The target was the peptidase M15A C-terminal domain-containing protein from Nostocales.

Target sequence: MKHYLTIDEFCTCSKTYNRYQDLINPYPQNPDSVGAIEKLFTYLINPIIDRYRFENFQLTYGFSSVDLIKYLNCKDPVTGQKNGRICPAVDQHAAHERRNGTYICRHLGAACDFRIKDVSSSEVTRWIVGNLDYDSLYFYGCDRSIHLSYAQVNKRTAWGFTAKNTPIKLKLYDT

Starting binder sequence: MDEDEFEDLQEIFEIFVHRMRHAAEEGDEPDFDDVLDAFLSFLSDNAPPYYSYFKSRLDSYIDDD

Predicted starting complex, target first:
């Protein structure tokens, strides 16, 4: 069966990885992370691409490897400066990865950030909420990426942001 | 401390951190400083007793060691 995205593309799409490729291993260490990413492809990403066409799909953030997270939490090894990086403590982009014997994200699953060229993320969010079985969705704005996750137990929680950038739970009729 | 209230604030805190990484990694609007200001204002308005705790946690994400 043909996939639209490869695991390699999903692991290597971040701005930070592409800037510092030689310093970061971007790949999963746990095979279960590959399985979780493939479920995200099958149940969320591929249906979205079928709806909106592959040439319009723009993956903006994918997998957060242990090494990428380590890099984001330290000073830039080239410049010696904190480079404005931040990494969530609970992050489904880390999939099933472990650090010190425990899962980085206790919720497991996998996540992506993406946008659709020339389509408002408000429209894309409304279609996803009405048609797909997802775990978490963050709507960052009409002209911004959407954060979307898939897990074994999908909670279907969706969040947006007020005009003052404060998180607020979305309702279907408000999107 | 009310355990349920604190857990709700921690969930909101992590959503703000996701927003800040999104802004920093993708260069999207709003910029990093605008999201940071929004979070601090939210804490002042809605959770004043927890302001120092969450601000300290936030500083540990973005400041040098």
């Amino acid at each position: 069966m043909k996939h639209y995205l490869t695991i390699d593309e999903f692991c290597t799409c971040s701005k930070t990885y592409n800037r510092y490729q030689d310093l970061i291993n971007p790949y999963p260490q746990n095979p279960d992370s590959v399985g979780a990413i493939e479920k995200l492809f099958t149940y969320l990403i591929n249906p979205i691409i079928d709806r909106y066409r592959f040439e319009n799909f723009q993956l903006t953030y994918g997998f957060s490897s242990v090494d990428l997270i380590k890099y984001l939490n330290c000073k830039d090894p080239v410049t010696g400066q904190k480079n404005g990086r931040i990494c969530p403590a609970v992050d489904q982009h880390a999939a099933h990865e472990r650090r010190n014997g425990t899962y980085i994200c206790r919720h497991l699953g996998a996540a992506c950030d993406f946008r659709i060229k020339d389509v408002s993320s408000s429209e894309v969010t409304r279609w996803i909420v009405g048609n797909l079985d997802y775990d978490s969705l963050y709507f960052y704005g009409c002209d911004r990426s959407i954060h979307l996750s898939y897990a074994q137990v999908n909670k279907r929680t969706a969040w947006g942001f007020t005009a003052k950038n404060t998180p607020i739970k979305l309702k279907l009729y408000d999107t | 401390m009310d355990e349920d209230e604190f857990e709700d604030l921690q969930e909101i805190f992590e959503i703000f951190v996701h927003r800040m990484r999104h802004a920093a990694e993708e260069g999207d609007e709003p910029d990093f400083d605008d999201v940071l200001d929004a979070f601090l204002s939210f804490l002042s308005d809605n959770a004043p007793p927890y302001y120092s705790y969450f601000k300290s946690r936030l500083d540990s994400y973005i400041d040098d060691d």

All structures and binding effects were evaluated by computer prediction, and none was measured.

Trial 1 took the starting design as the template and combined Glu11→Phe, His22→Asp, Glu26→Pro and Asp28→Glu, which greatly weakened predicted affinity. In the binder's first helix, Glu11 had grazed target Trp159, His22 had rested on target Tyr140 and Ser145, and Glu26 had hydrogen-bonded to target Thr60 and Ser145. Asp28, in the following loop, had touched target Arg144. The variant could not be placed reliably. Proline may have disturbed the helix, but its effect was not isolated.

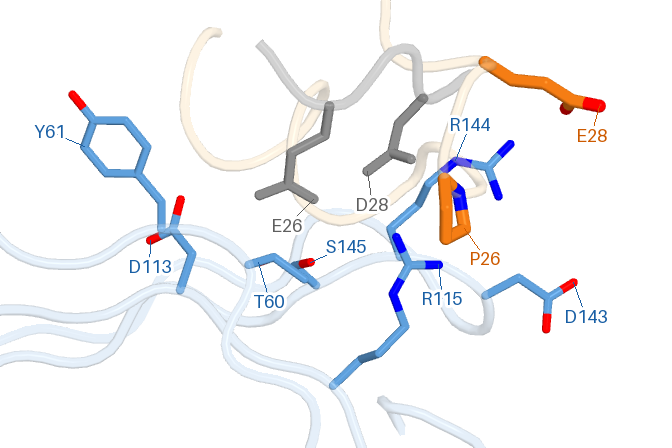
Glu26→Pro and Asp28→Glu overlaid on the template's pose near target Thr60, Arg144 and Ser145, with old side chains gray, new ones orange and target residues blue. Dashes in these pictures mark polar contacts in a single prediction; the text goes by what most predictions agree on, which may be fewer bonds.

In trial 2, the Ile15→His variant's predicted affinity fell sharply. Binder Ile15, in the first helix, had nestled against target Tyr138, Trp159, Phe161 and Pro167. Histidine brought a polar ring to this largely aromatic patch, but with no dependable pose, the contacts could not explain the drop on this template.

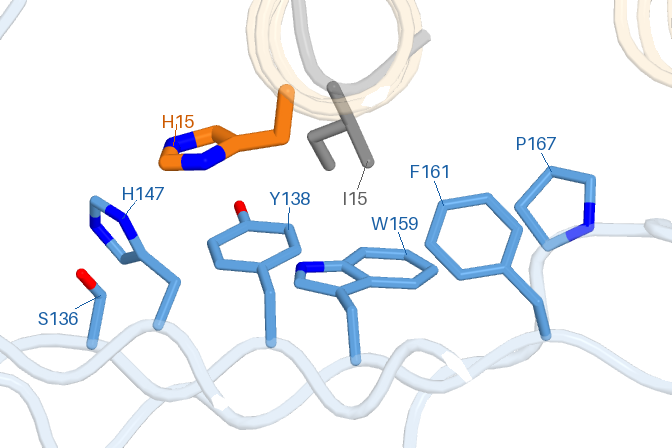
Ile15→His beside target Tyr138, Trp159, Phe161 and Pro167.

In trial 3, the effect of Arg21→Tyr, Glu26→Asp, Phe32→Leu and Tyr61→Trp on modelled binding was detrimental, and the pose shifted. Binder Tyr21 lay along target Arg85, Ile86 and Cys87, but lacked the arginine's salt bridge to target Asp91. Binder Asp26 traded two hydrogen bonds for a salt bridge with target Arg144. Leu32 in the second helix and Trp61 in the third made no lasting contact, whereas their predecessors had reached target Ile86. The losses apparently outweighed the gains.

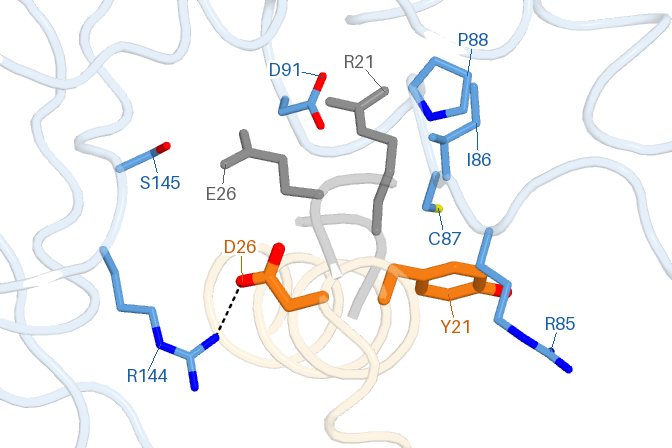
Arg21→Tyr and Glu26→Asp with target Arg85, Ile86, Cys87, Asp91 and Arg144.

Swapping in Phe16→Leu, His22→Asp, Glu25→Asp and Asp65→His in trial 4 left a much weaker predicted binder, with no settled pose. Binder Phe16 had covered target Thr166 and Pro167, and Glu25 had hydrogen-bonded to target Lys15 and Thr16, while the terminal Asp65 had been free. Shorter side chains may have fallen short of these partners. As in trial 1, binder position 22 also lost the ring facing target Tyr140.

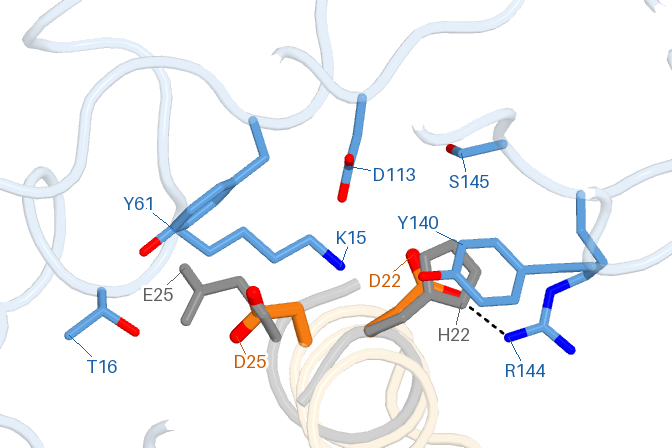
Glu25→Asp and His22→Asp near target Lys15, Thr16, Tyr140 and Ser145.

In trial 5, Glu14→Gln appeared to leave predicted affinity far lower, and no trustworthy pose emerged. From the first helix, binder Glu14 had hydrogen-bonded to the backbone of target Ala89 and Val90. Glutamine is similar in size but neutral, which suggested that the carboxylate mattered on this template.

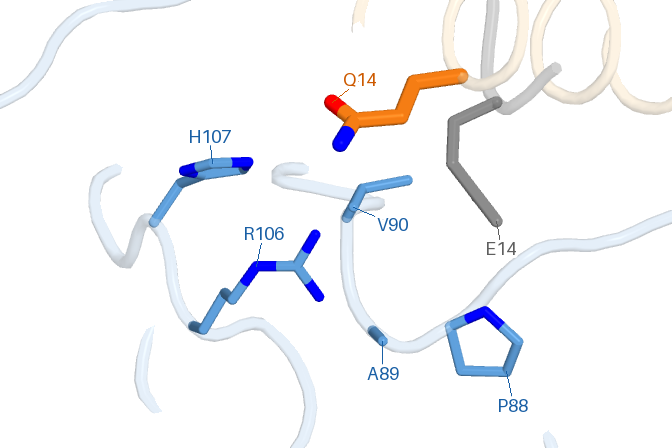
Glu14→Gln beside target Ala89 and Val90.

Trial 6 made the substitution Glu14→Asp, which weakened predicted affinity. Binder Asp14 touched target Val90 but formed neither backbone hydrogen bond. It kept the charge and was one carbon shorter, so reach probably mattered too.

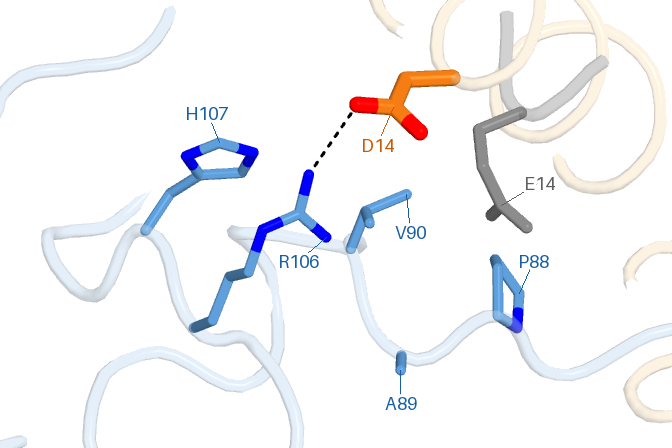
Glu14→Asp beside target Ala89 and Val90.

In trial 7, the Val17→Pro variant's computed affinity decreased steeply. Binder Val17 had sat against target Ile86 and Pro88, whereas the proline met target Cys87. Nearby contacts rearranged: binder Arg21 gained a salt bridge with target Asp113, but binder Met20 left target Ile86. Proline lacks the backbone hydrogen that a helix needs, and probably distorted this one.

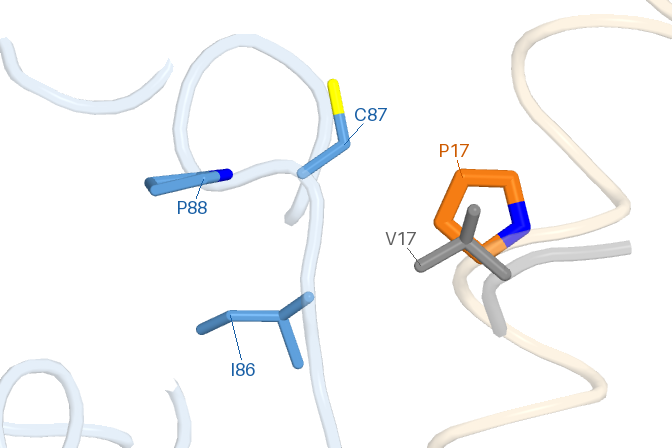
Val17→Pro with target Ile86, Cys87 and Pro88.

The effect of Met20→Leu on predicted binding in trial 8 was favorable, and this variant became the template. Both side chains leaned from the first helix onto target Ile86, and the branched, less flexible leucine may have fitted it better. Elsewhere, binder Asp31 gained a salt bridge with target Arg144 and binder Val35 reached target Asn165, although binder Val17 lost target Ile86.

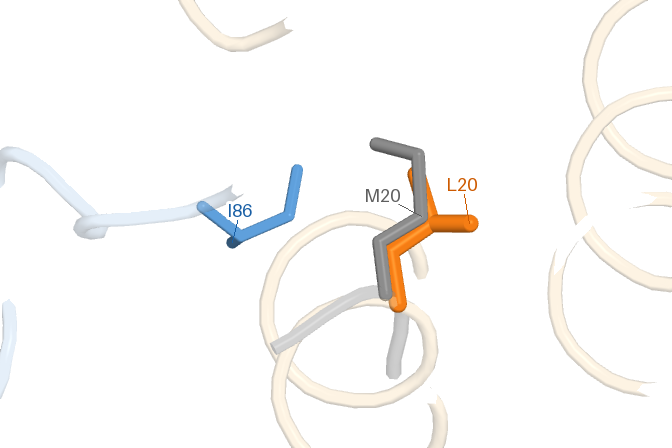
Met20→Leu beside target Ile86.

Swapping in Arg19→Lys, His22→Phe, Glu25→Arg and Asp31→Leu in trial 9 gave a stronger predicted binder, and all four were carried forward. Binder Lys19 kept the contacts with target Tyr140, Phe161 and Asn165, without the arginine's close approach to the like charge of target Arg144. Binder Phe22 rested on target Tyr140 and Arg144. Binder Arg25 exchanged hydrogen bonds to target Lys15 and Thr16 for a salt bridge with target Asp113, while binder Leu31 gave up the bridge to target Arg144. Better charge matching and aromatic packing may have helped, but no single substitution could be credited.

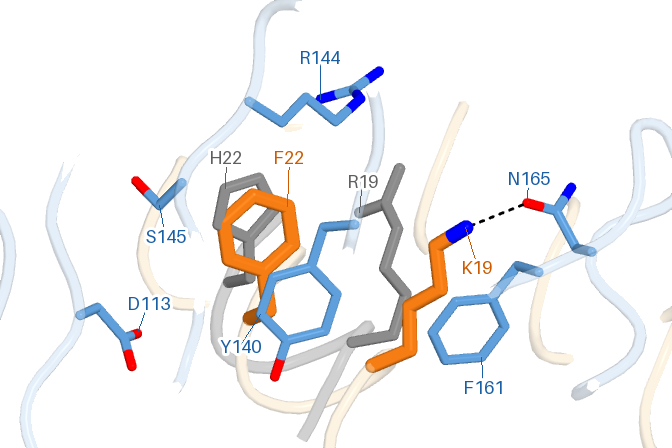
Arg19→Lys and His22→Phe with target Tyr140, Arg144, Phe161 and Asn165.

In trial 10, Lys19→Leu, Ala24→Thr, Phe32→Lys and Ala38→Leu appeared to leave predicted affinity much lower. Binder Leu19 kept its neighbors but could not hydrogen-bond to target Asn165, and Thr24 touched target Gly84 instead of Arg85. In the second helix, Lys32 lost the packing on target Arg85 and Ile86, and Leu38 only brushed target Asn165 and its neighbors. Both polar and nonpolar losses may have contributed.

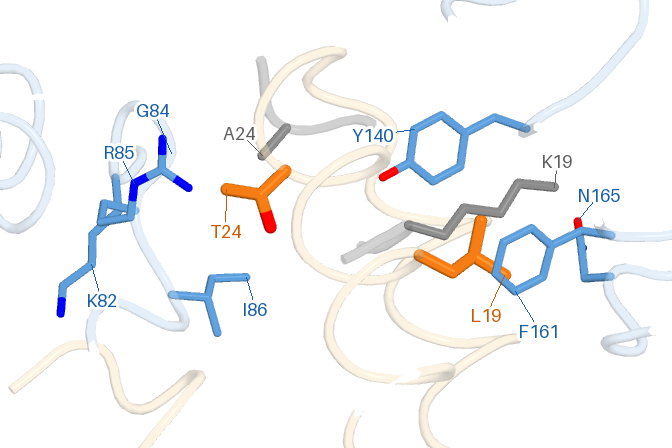
Lys19→Leu and Ala24→Thr near target Gly84, Arg85, Tyr140 and Asn165.

Trial 11 introduced Ala24→Ser, which left predicted affinity essentially as it was and was not kept. The binder's new hydroxyl hydrogen-bonded to the backbone of target Gly84, replacing alanine's contact with target Arg85. The exchange seemed roughly even.

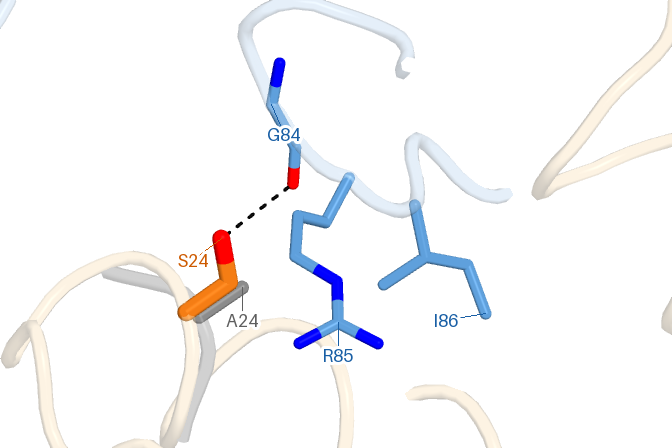
Ala24→Ser beside target Gly84 and Arg85.

In trial 12, the variant with Glu14→Asp, Arg21→Val, Phe22→Pro and Asp64→Leu showed a large decrease in predicted affinity and no reliable pose. In this template, binder Glu14 had paired with target Arg106, Arg21 had hydrogen-bonded to the backbone of target Gly84, and Phe22 had covered target Tyr140 and Arg144. Binder Asp64 had only skimmed target Lys75 and Lys82. Shortened side chains and a helical proline were both plausible causes.

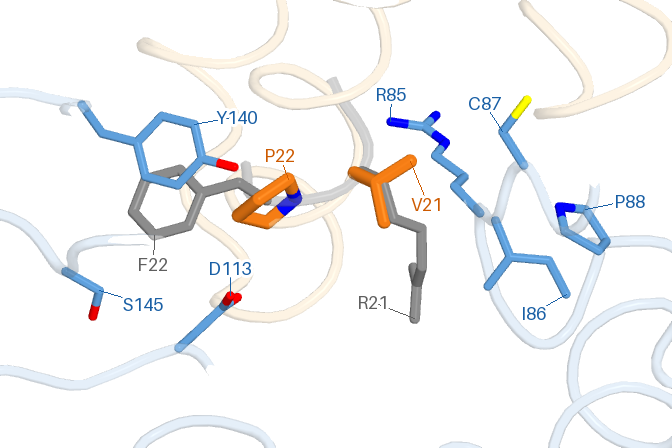
Arg21→Val and Phe22→Pro near target Ile86, Pro88 and Tyr140.

In trial 13, the effect of Asp37→Ala on modelled binding was about neutral, and the template stayed. Neither residue at this second-helix position contacted the target consistently, which probably explained the tolerance.

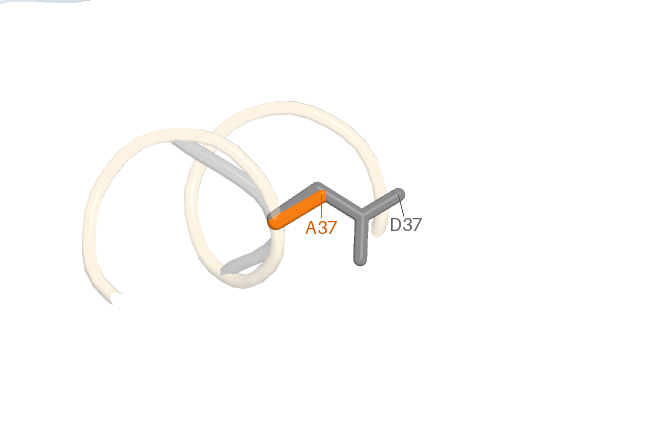
Asp37→Ala, with no target residue close enough to be drawn.

Swapping in Ile15→His in trial 14 produced a stronger predicted binder, which became the template. Binder His15 lost target Phe161 but stayed against target Tyr138, Trp159 and Pro167, and added a hydrogen bond to that tyrosine. A ring able both to pack and to hydrogen-bond plausibly suited the patch. The same substitution had been very damaging in trial 2, so its value evidently depended on the five substitutions adopted since, perhaps through how they seated the helix.

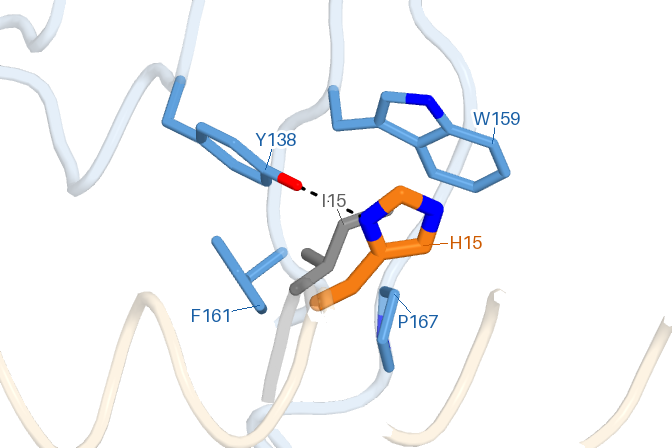
Ile15→His with target Tyr138, Trp159, Phe161 and Pro167.

In trial 15, Phe22→Ala, Phe32→Leu, Ala38→Glu and Asp65→Ala appeared to leave computed affinity far lower. Binder Ala22 kept target Tyr140 but lost Arg144, and binder Leu32 kept target Arg85 but lost Ile86. Binder Glu38 left target Asn165 to touch Lys164 and hydrogen-bond to Thr166, while binder position 65 remained free. The new bond apparently could not offset the losses, which included two aromatic rings.

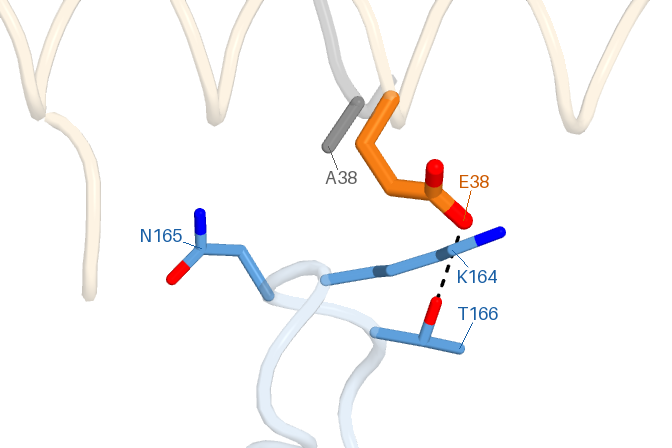
Ala38→Glu beside target Lys164, Asn165 and Thr166.

Trial 16 combined His15→Met, Arg21→Phe, Phe32→Asn and Leu58→Tyr, which weakened predicted affinity and moved the pose. Binder Met15 regained target Phe161 but lacked the hydrogen bond to target Tyr138. Binder Phe21 lay along target Arg85, Ile86 and Cys87 without bonding to target Gly84. Asn32 and the third helix's Tyr58 held no stable contact, though both predecessors had reached target Ile86. The extra nonpolar contacts seemed a poor trade.

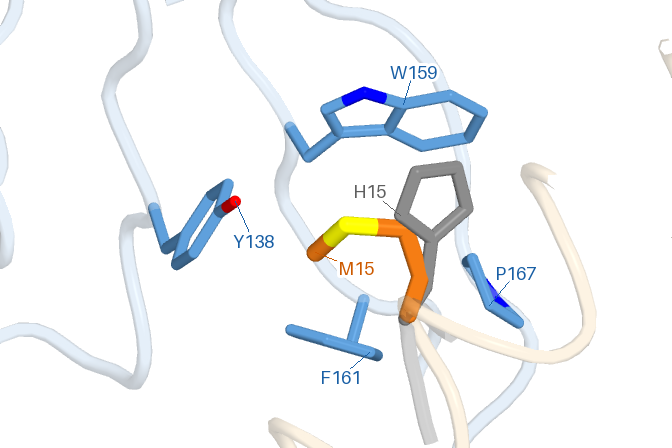
His15→Met with target Tyr138, Trp159, Phe161 and Pro167.

In trial 17, the Glu29→Asp variant's predicted affinity was roughly maintained, and the template was unchanged. Both acids, at the start of the binder's second helix, formed a salt bridge with target Arg85, whose flexible side chain presumably accommodated either length.

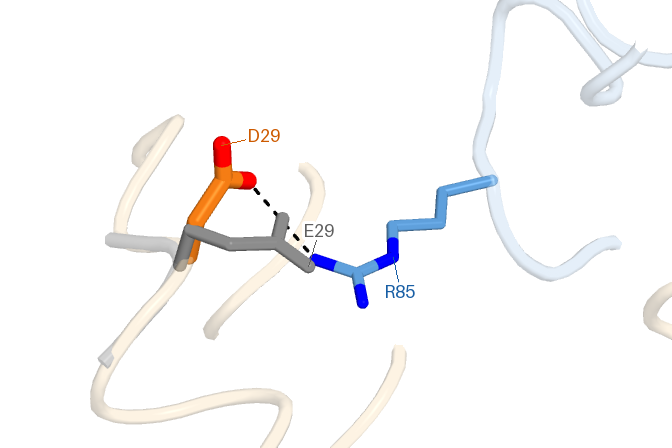
Glu29→Asp beside target Arg85.

In trial 18, the effect of Glu11→Leu, Glu14→Met, Asp28→Trp and Ile62→Gln on predicted binding was strongly detrimental, leaving the pose uncertain. Binder Glu11 and Glu14 had been only marginal contacts in this template. Binder Asp28, however, had formed a salt bridge with target Arg144, and Ile62 in the third helix had lain against target Ile86, making those two the likelier losses.

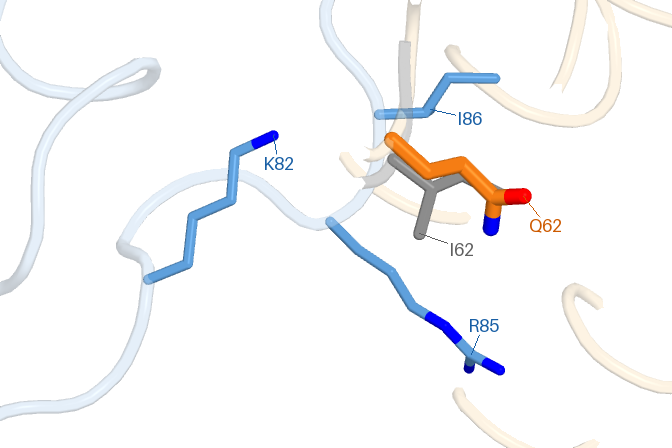
Ile62→Gln near target Lys82, Arg85 and Ile86.

Swapping in His18→Phe, Lys19→Ile, Tyr61→Arg and Asp65→Leu in trial 19 left a far weaker predicted binder that could not be placed with confidence. Binder His18 had touched target Tyr138 and His147, Lys19 had hydrogen-bonded to target Asn165, and Asp65 had been free. Binder Tyr61 had spanned target Ile86 to Ala89, with backbone hydrogen bonds to target Lys82 and Cys87. Arginine may have fitted that loop poorly, although the causes could not be separated.

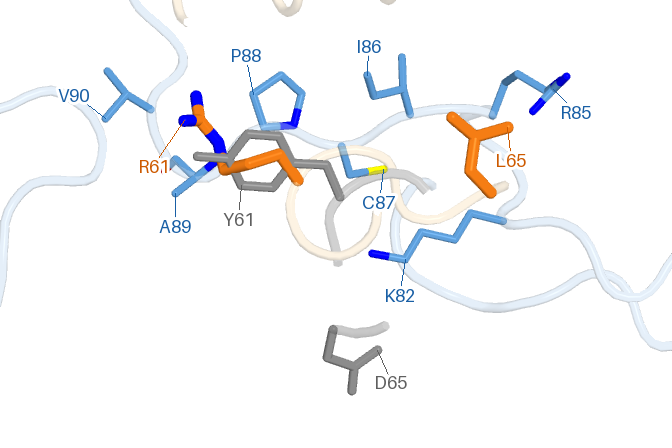
Tyr61→Arg and Asp65→Leu overlaid on the template's pose near target Lys82, Ile86, Cys87, Pro88 and Ala89.

The best design was the template from trial 14, carrying Ile15→His, Arg19→Lys, Met20→Leu, His22→Phe, Glu25→Arg and Asp31→Leu. It was predicted to bind far better than the starting design, with a confidently modelled interface.

Final binder sequence: MDEDEFEDLQEIFEHFVHKLRFAAREGDEPLFDDVLDAFLSFLSDNAPPYYSYFKSRLDSYIDDD

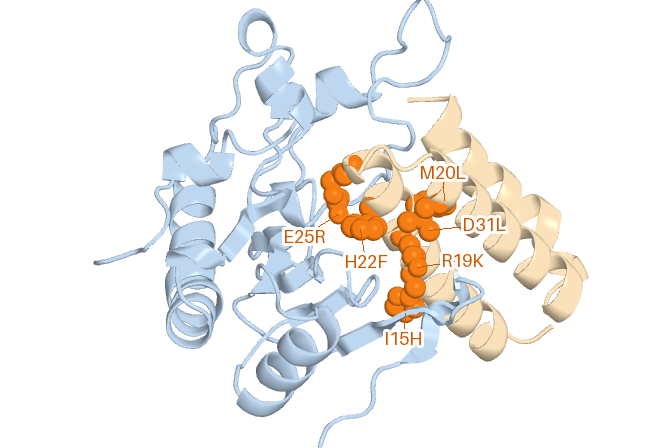
The final complex, with the target pale blue, the binder pale orange and side chains that differ from the start shown as orange spheres.

The predictions favored an intact first helix spanning two target surfaces. Against target Tyr138, Tyr140, Trp159, Phe161 and Pro167, the best binder presented rings at positions 15, 16, 18 and 22, and Lys19, which also hydrogen-bonded to target Asn165. Histidine at 15 was favored only in the later background. Against the target loop around Ile86 and Pro88, it offered nonpolar surface from Val17, Leu20, Phe32, Tyr61 and Ile62, with Arg21 bonding to the backbone. Opposite charges completed the site: binder Arg25 met target Asp113, and acids at binder positions 28 and 29 met target Arg144 and Arg85.

The predictions disfavored proline in the first helix and, on the starting template, a shorter or neutral replacement for binder Glu14. Every variant that replaced binder Arg21, Phe32 or Tyr61 also fared worse, though always alongside other substitutions. Modest changes at binder positions 24, 29 and 37 were tolerated without predicted gain.